A binder for this site on a GCN5-related N-acetyltransferase from Bacillota faces mixed chemistry: hydrophobic helix side chains lie beside strands rich in carboxylates, with arginines nearby. Covering such a surface means burying the nonpolar groups while compensating the charges for lost water. All structures and changes in binding described here are computed, not measured.

Target sequence: MDTVFRVATAGDEAAIRRLFVEMLRTIFHTQEVEGYPAGYVGRFFTGGEDEILVAEQAGAVVGFLSLESHREGEPPFLYLDDFSVTAACRGQGIGFRLLDMAEEYAAALGLGEIHLHVERDNLGARRLYQRRGFGVLAEQGARLLLGKKL

Starting minibinder, 68 residues: MRFTRKEIENLFNIFMARQVNDSKLTELLKLKLKEFLYGEGSSKDGIYSEEEVKDFFKKLFNIVEEFQ

This is the structural model for those sequences.
């Protein structure tokens, strides 16, 4: 199945919101999930350095990865915030391709590192990041701060 | 004293590291931060008073206490 990887536009907001809610329902096991506040997703469509990357199959957004530029870092770094692929499309390498795009984006911006948090008990994601060359920068309660030099 | 969104995010990460050991609570608190910074009533210029920031973290602390 052909997958298109691209930067999100405002037309993708509804799909991104649905994917985020899907992810939260898996994590929380509750119906009281409201998703992103109304002003949040729009911040990525202003032409700044923060972007959302999307994966699209057959006209549907099936995965996304939100990126934040941190020029205040020493060295400056790209932070990966929310990262989700819909359950039906997992196992196709979509997550790896979104990470490839994030690394390309960081390099294009001149950012020397990529940082992210991963839940300590999310063993699958931790193995994925280890294979991608991420190391542990800090243990932070229920989360690990991971980093990769580019 | 005034705070930017980036400064509040830094304080939030310190709070998470010190106060939160339950991974399910992590996502709830991250949503509360997004609501504070970007939701209804958030600062239009992204600058917050010390009182606003203290009130926000007091609310987060109360949520953590309820989960304990």
């Amino acid at each position: 199945m052909d997958t298109v990887f691209r930067v999100a536009t405002a037309g993708d907001e509804a799909a991104i919101r649905r994917l985020f809610v899907e992810m939260l329902r898996t994590i929380f096991h509750t119906q009281e999930v409201e998703g992103y506040p109304a002003g949040y997703v729009g911040r990525f469509f202003t032409g700044g350095e923060d972007e959302i990357l999307v994966a699209e199959q057959a006209g549907a957004v099936v995965g996304f990865l939100s990126l934040e530029s941190h020029r205040e870092g020493e060295p400056p770094f790209l932070y990966l915030d929310d990262f989700s692929v819909t359950a039906a499309c997992r196992g196709q390498g979509i997550g790896f391709r979104l990470l490839d795009m994030a690394e390309e984006y960081a390099a294009a911006l001149g950012l020397g590192e990529i940082h992210l948090h991963v839940e300590r008990d999310n063993l699958g994601a931790r193995r994925l990041y280890q294979r991608r060359g991420f190391g542990v920068l800090a243990e932070q309660g229920a989360r690990l701060l991971l980093g990769k030099k580019l | 004293m005034r705070f930017t969104r980036k400064e509040i995010e830094n304080l939030f990460n310190i709070f998470m590291a010190r106060q939160v050991n339950d991974s399910k609570l992590t996502e709830l608190l991250k949503l509360k931060l997004k609501e504070f910074l970007y939701g209804e009533g958030s600062s239009k210029d992204g600058i917050y008073s010390e009182e606003e920031v203290k009130d926000f973290f007091k609310k987060l602390f109360n949520i953590v206490e309820e989960f304990q």

The binder engages mainly through helices 1 and 2. Each design mutates the current lead, initially this starting sequence, and is compared with it.

K30R/K34V/E35L, all in helix 2, underperforms in silico. Both original lysines pair with target Asp81 and Asp82. In the altered pose, Arg30 pairs with target Glu119 and Asp121, Val34 meets target Leu24 and Phe28, and Leu35 reaches target Glu32. Abandoning the aspartate pair is a plausible cost.

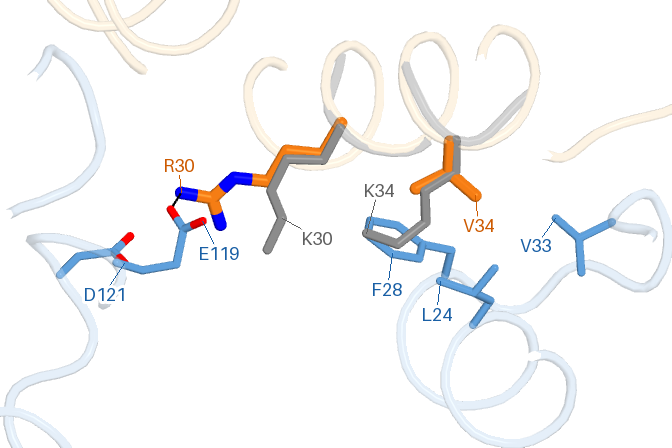
K34V and K30R near target Leu24, Phe28, Glu119 and Asp121, with the old binder overlaid on the new pose (old side chains gray, new orange, target blue). Here and below, any dashes link polar atoms that lie close in one sampled model; some don't hold up in repeat predictions, and the text doesn't count them.

With K24N/K34R/G39R, the modelled interface deteriorates. Binder Arg34 keeps the lysine's partners, while positions 24 and 39 remain peripheral. These local contacts explain little, although binder Lys6 and Tyr38 lose hydrogen bonds elsewhere.

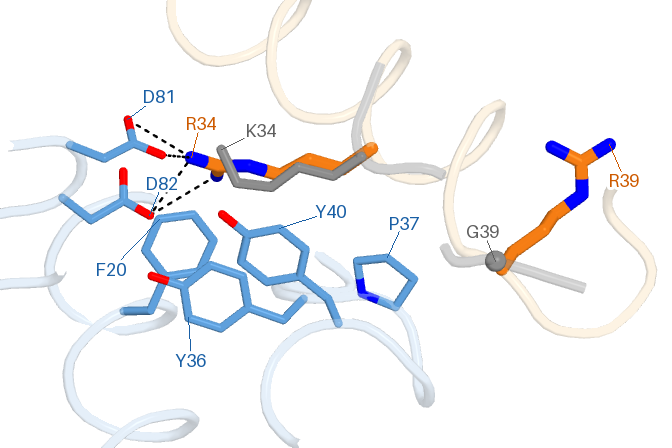
K34R and G39R with target Tyr36, Pro37, Tyr40, Asp81 and Asp82.

S23N/E27F is predicted to be harmful. Phe27 removes a helix 2 charge near target Asp82 and Glu119 and still contacts target Ile27 and Phe28. However, Asn23 lacks the serine's hydrogen bond to target Asp121, and binder Tyr38 loses its own, which may outweigh that relief.

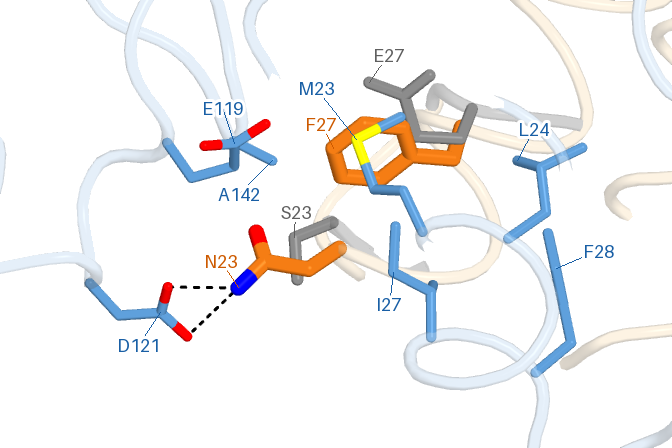
E27F and S23N with target Ile27, Phe28, Glu119 and Asp121.

S23T/K24L underperforms the current lead in silico. Leu24 settles against target Ile27 and Phe28, but residue 23 leaves target Glu119 and Asp121 for Phe20, Tyr36, Tyr40 and Asp82. This suggests a displaced helix 2, as do the lost backbone hydrogen bond from binder Val20 and the broken salt bridge from Lys30 to target Asp81.

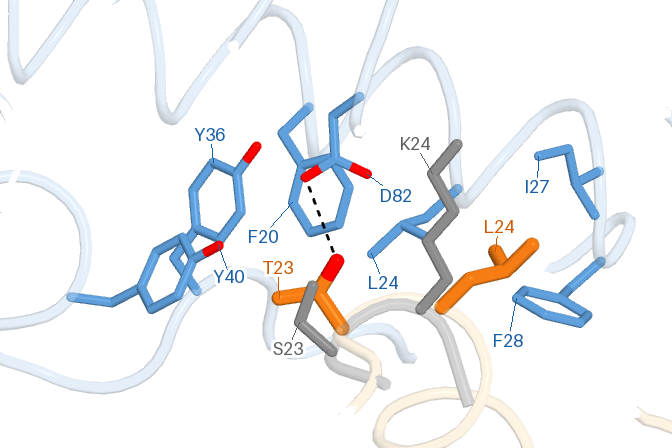
S23T and K24L with target Phe20, Phe28 and Asp82, the old binder overlaid on the new pose.

With N13D/M16V, the modelled interface improves, and this design becomes the current lead. On helix 1, Asp13 turns a hydrogen bond with target Arg143 into a salt bridge, while Val16 largely gives up methionine's packing against that arginine. Charge pairing probably outweighs the losses, which include binder Val20's backbone bond, but neither mutation is tested alone.

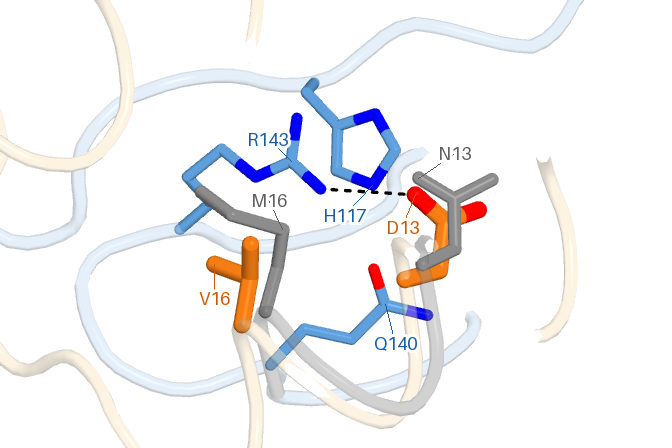
N13D and M16V with target His117, Gln140 and Arg143.

E9K is predicted to be helpful and is carried forward. The helix 1 glutamate sits close to target Glu68, and lysine converts that repulsion into a salt bridge. This apparently more than pays for a positive charge near target Arg43 and the loss of binder Tyr38's hydrogen bond.

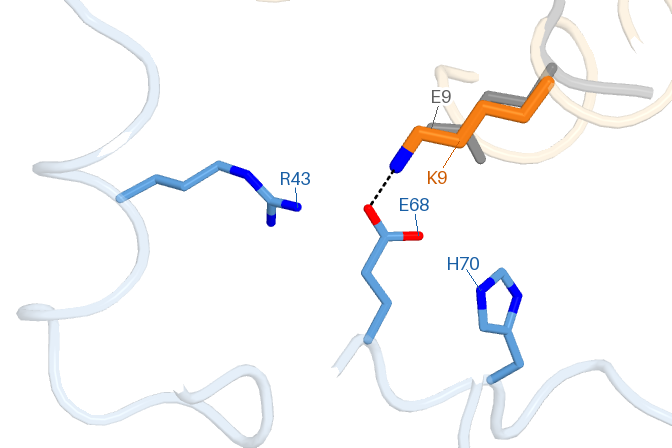
E9K with target Arg43, Glu68 and His70.

N21Y/T26V/E27H outperforms the current lead in silico and replaces it. Binder His27 preserves packing against target Ile27 and Phe28 and hydrogen-bonds to target Glu119, which glutamate would repel. Binder Lys30 also regains its aspartate partners. Loop residue Tyr21 stays marginal and Val26 still rests on target Arg143, so the clearest chemical change is at position 27, though its contribution is not isolated.

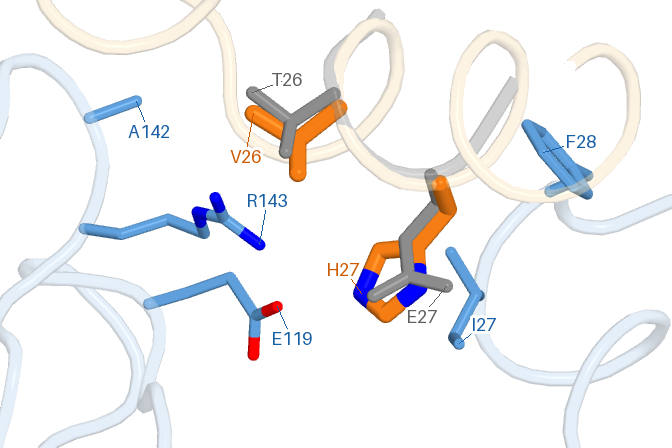
E27H and T26V with target Ile27, Phe28, Glu119 and Arg143.

R5K is predicted to be harmless, but brings no gain and is not kept. Neither side chain at this helix 1 position makes a lasting target contact.

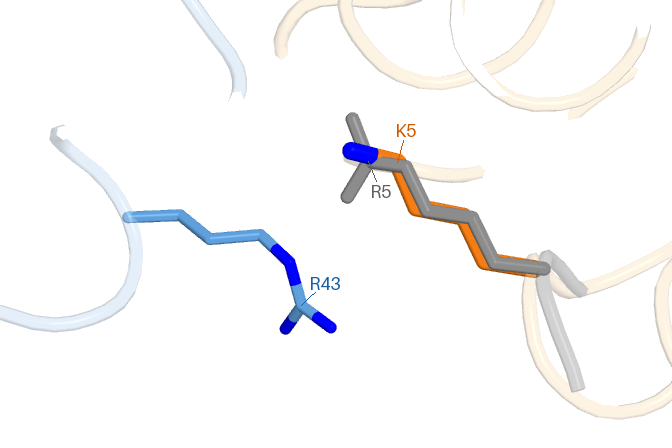
R5K with target Arg43.

Under D13A/E35Y/Y38I, the modelled interface deteriorates sharply. Ala13 cannot form the salt bridge to target Arg143, and binder Lys30 now lies near that positive charge. On helix 2, Tyr35 gains contacts with the target's Gly35 to Pro37 loop, and Ile38 adds target Pro37 and Gly39 to its neighbours. The extra contacts seemingly cannot replace the lost charge pair, the ring at position 38, or both.

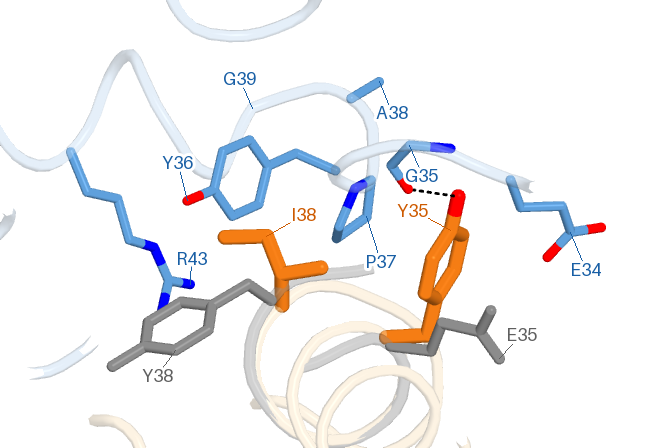
Y38I and E35Y with target Gly35, Tyr36, Pro37 and Arg43.

E35D leaves the modelled interface essentially unchanged, so the current lead stands. Either acid only grazes target Pro37, which may be why length matters little.

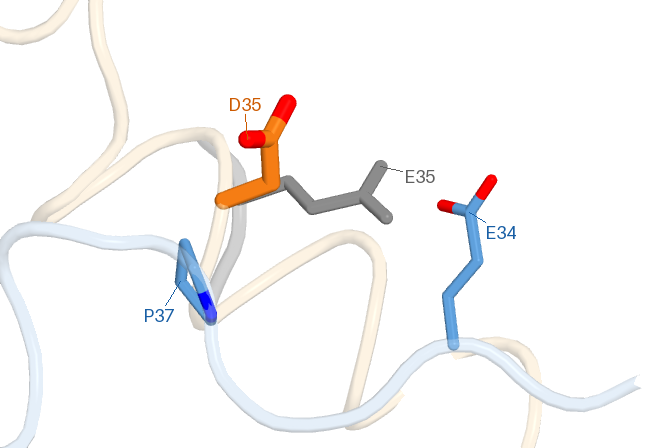
E35D with target Glu34 and Pro37.

D13E/V16I/L28E underperforms by a wide margin in silico. Glu13 retains the salt bridge to target Arg143 and Ile16 remains peripheral, but Glu28 surrenders leucine's packing against target Phe28. A carboxylate beside an aromatic face may be costly. So may the changes elsewhere, as binder Ser23 loses its hydrogen bond and Lys30 approaches target Arg143.

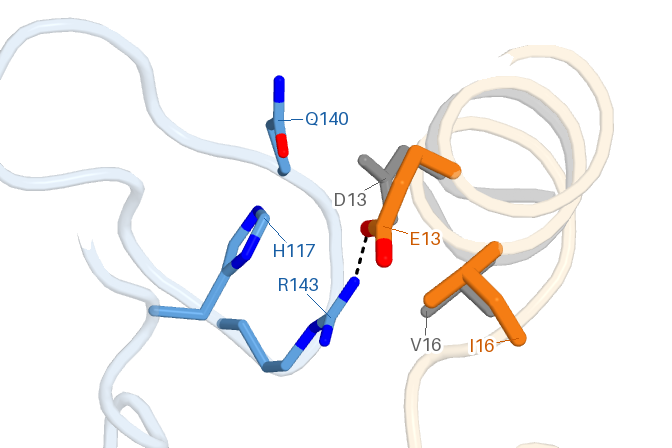
D13E and V16I with target His117, Gln140 and Arg143.

V20L, in the loop between helices 1 and 2, is predicted to be harmful. In the current lead, Val20 again shares a backbone hydrogen bond with target Ala142. Leucine instead lies against target Gly141 and Ala142, and binder Lys30 loses both salt bridges, suggesting that added bulk here disturbs the seating of helix 2.

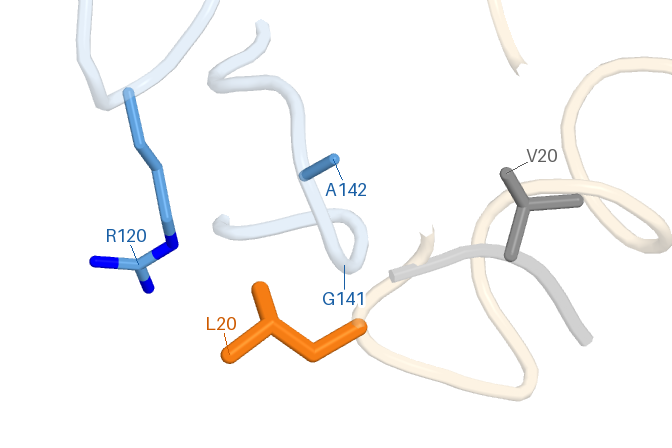
V20L with target Gly141 and Ala142, the old binder overlaid on the new pose.

K6Y/Y21A/E35D improves the modelled interface, and all three mutations enter the current lead. On helix 1, Lys6's hydrogen bond to target Ser69 and salt bridge to Glu72 give way to a tyrosine lying across target His70, Glu72 and Phe77. Ala21 remains marginal, and Asp35 now rests on target Pro37. Since E35D alone is neutral, the gain plausibly comes from the ring's broad packing, the smaller loop residue, or the combination.

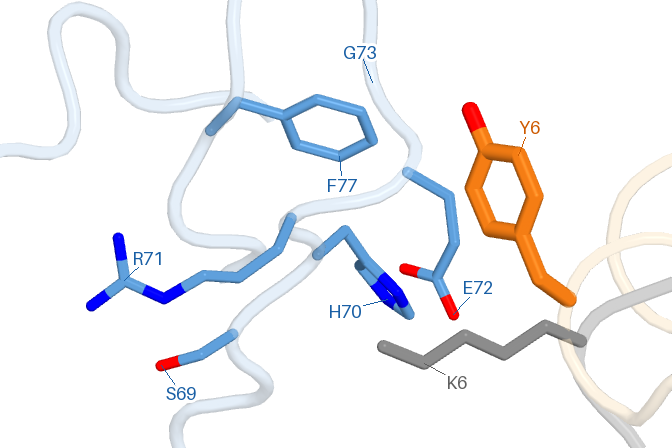
K6Y with target Ser69, His70, Glu72 and Phe77.

Y6F/H27A/Y38K is predicted to be very harmful. Phe6 keeps the tyrosine's partners, but Ala27 loses target Ile27 and the hydrogen bond to Glu119. Lys38 leaves target Tyr40 and Arg43 for Pro37 and the Ala38 backbone. The helix 2 losses look the likelier cause, though the effects cannot be separated.

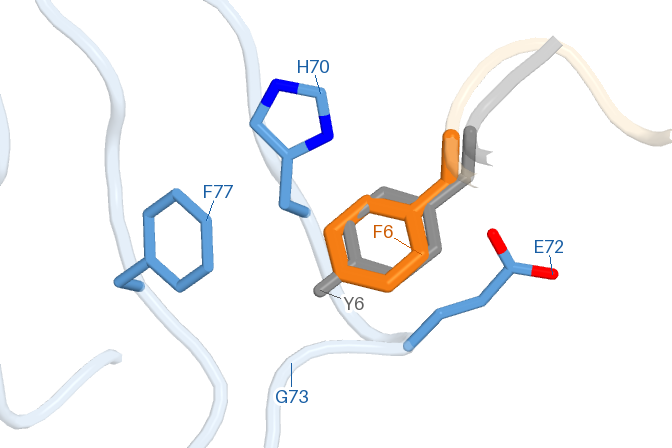
Y6F with target His70, Glu72, Gly73 and Phe77.

V26I/L31V roughly matches the current lead in silico and is not adopted. Ile26 still contacts target Arg143, and Val31 keeps target Phe20 while losing Tyr36. These helix 2 positions appear to tolerate modest aliphatic swaps, at least together.

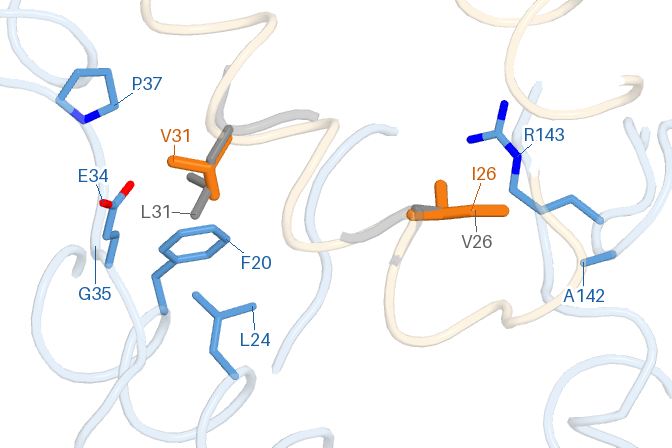
L31V and V26I with target Phe20, Leu24 and Arg143.

With K24I/V26A/H27Y, the modelled interface deteriorates. Binder Tyr27 extends to target Met23 and Leu24 but forfeits the hydrogen bond to target Glu119. Ile24 loses contact with target Ile27, while Ala26 stays against target Arg143. As with phenylalanine at position 27, a bigger ring may be a poor trade for histidine's polar contact.

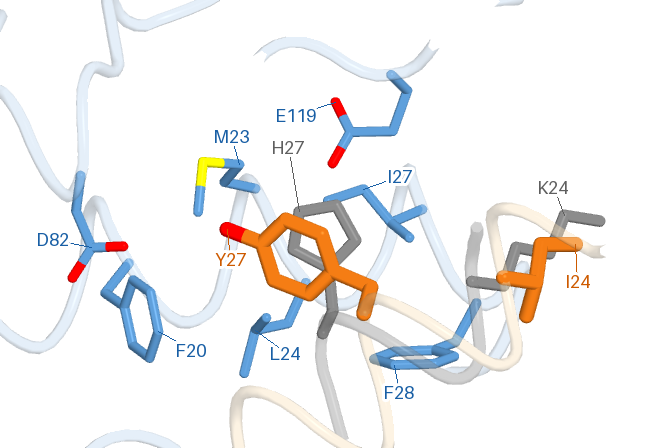
H27Y and K24I with target Met23, Leu24, Ile27, Phe28 and Glu119.

Y38N underperforms in silico. This helix 2 asparagine still touches target Tyr40 and Arg43, and even adds a hydrogen bond to the arginine. The contacts alone do not explain the result, but a small amide probably covers these flat side chains less well than a ring.

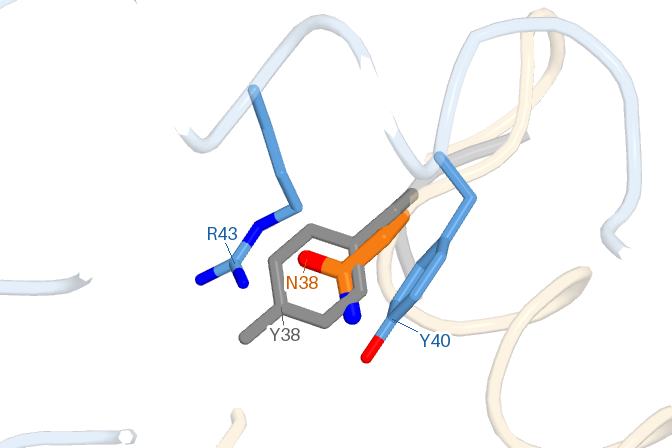
Y38N with target Tyr40 and Arg43.

The best design overall is K6Y/E9K/N13D/M16V/N21A/T26V/E27H/E35D. It far outperforms the start in silico, and its interface is predicted with confidence.

Final sequence: MRFTRYEIKNLFDIFVARQVADSKLVHLLKLKLKDFLYGEGSSKDGIYSEEEVKDFFKKLFNIVEEFQ

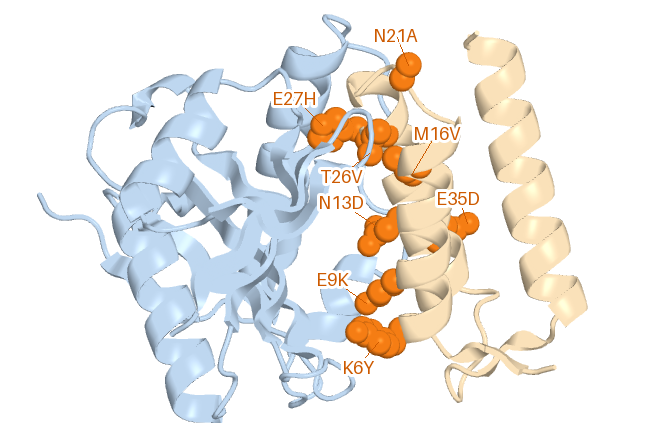
The final complex, with the target pale blue, the binder pale orange and side chains that differ from the start as orange spheres.

On binder helix 1, the predictions favor matched charges: lysine at position 9 for target Glu68, and aspartate at 13 for target Arg143. They also favor an aromatic residue at 6, against target His70 and Phe77.

On helix 2, they favor lysines at 30 and 34 facing target Asp81 and Asp82, and histidine at 27, which both packs against target Ile27 and Phe28 and hydrogen-bonds to Glu119. Serine at 23, aliphatic residues at 26 and 31, and tyrosine at 38 over target Tyr40 and Arg43 complete that face.

They disfavor acids facing target acids, extra bulk at loop position 20, and giving up the ring at 38, and possibly also an acid at 28. The preferences at binder positions 9, 20 and 38 rest on single mutations, while the others are inferred from combined ones.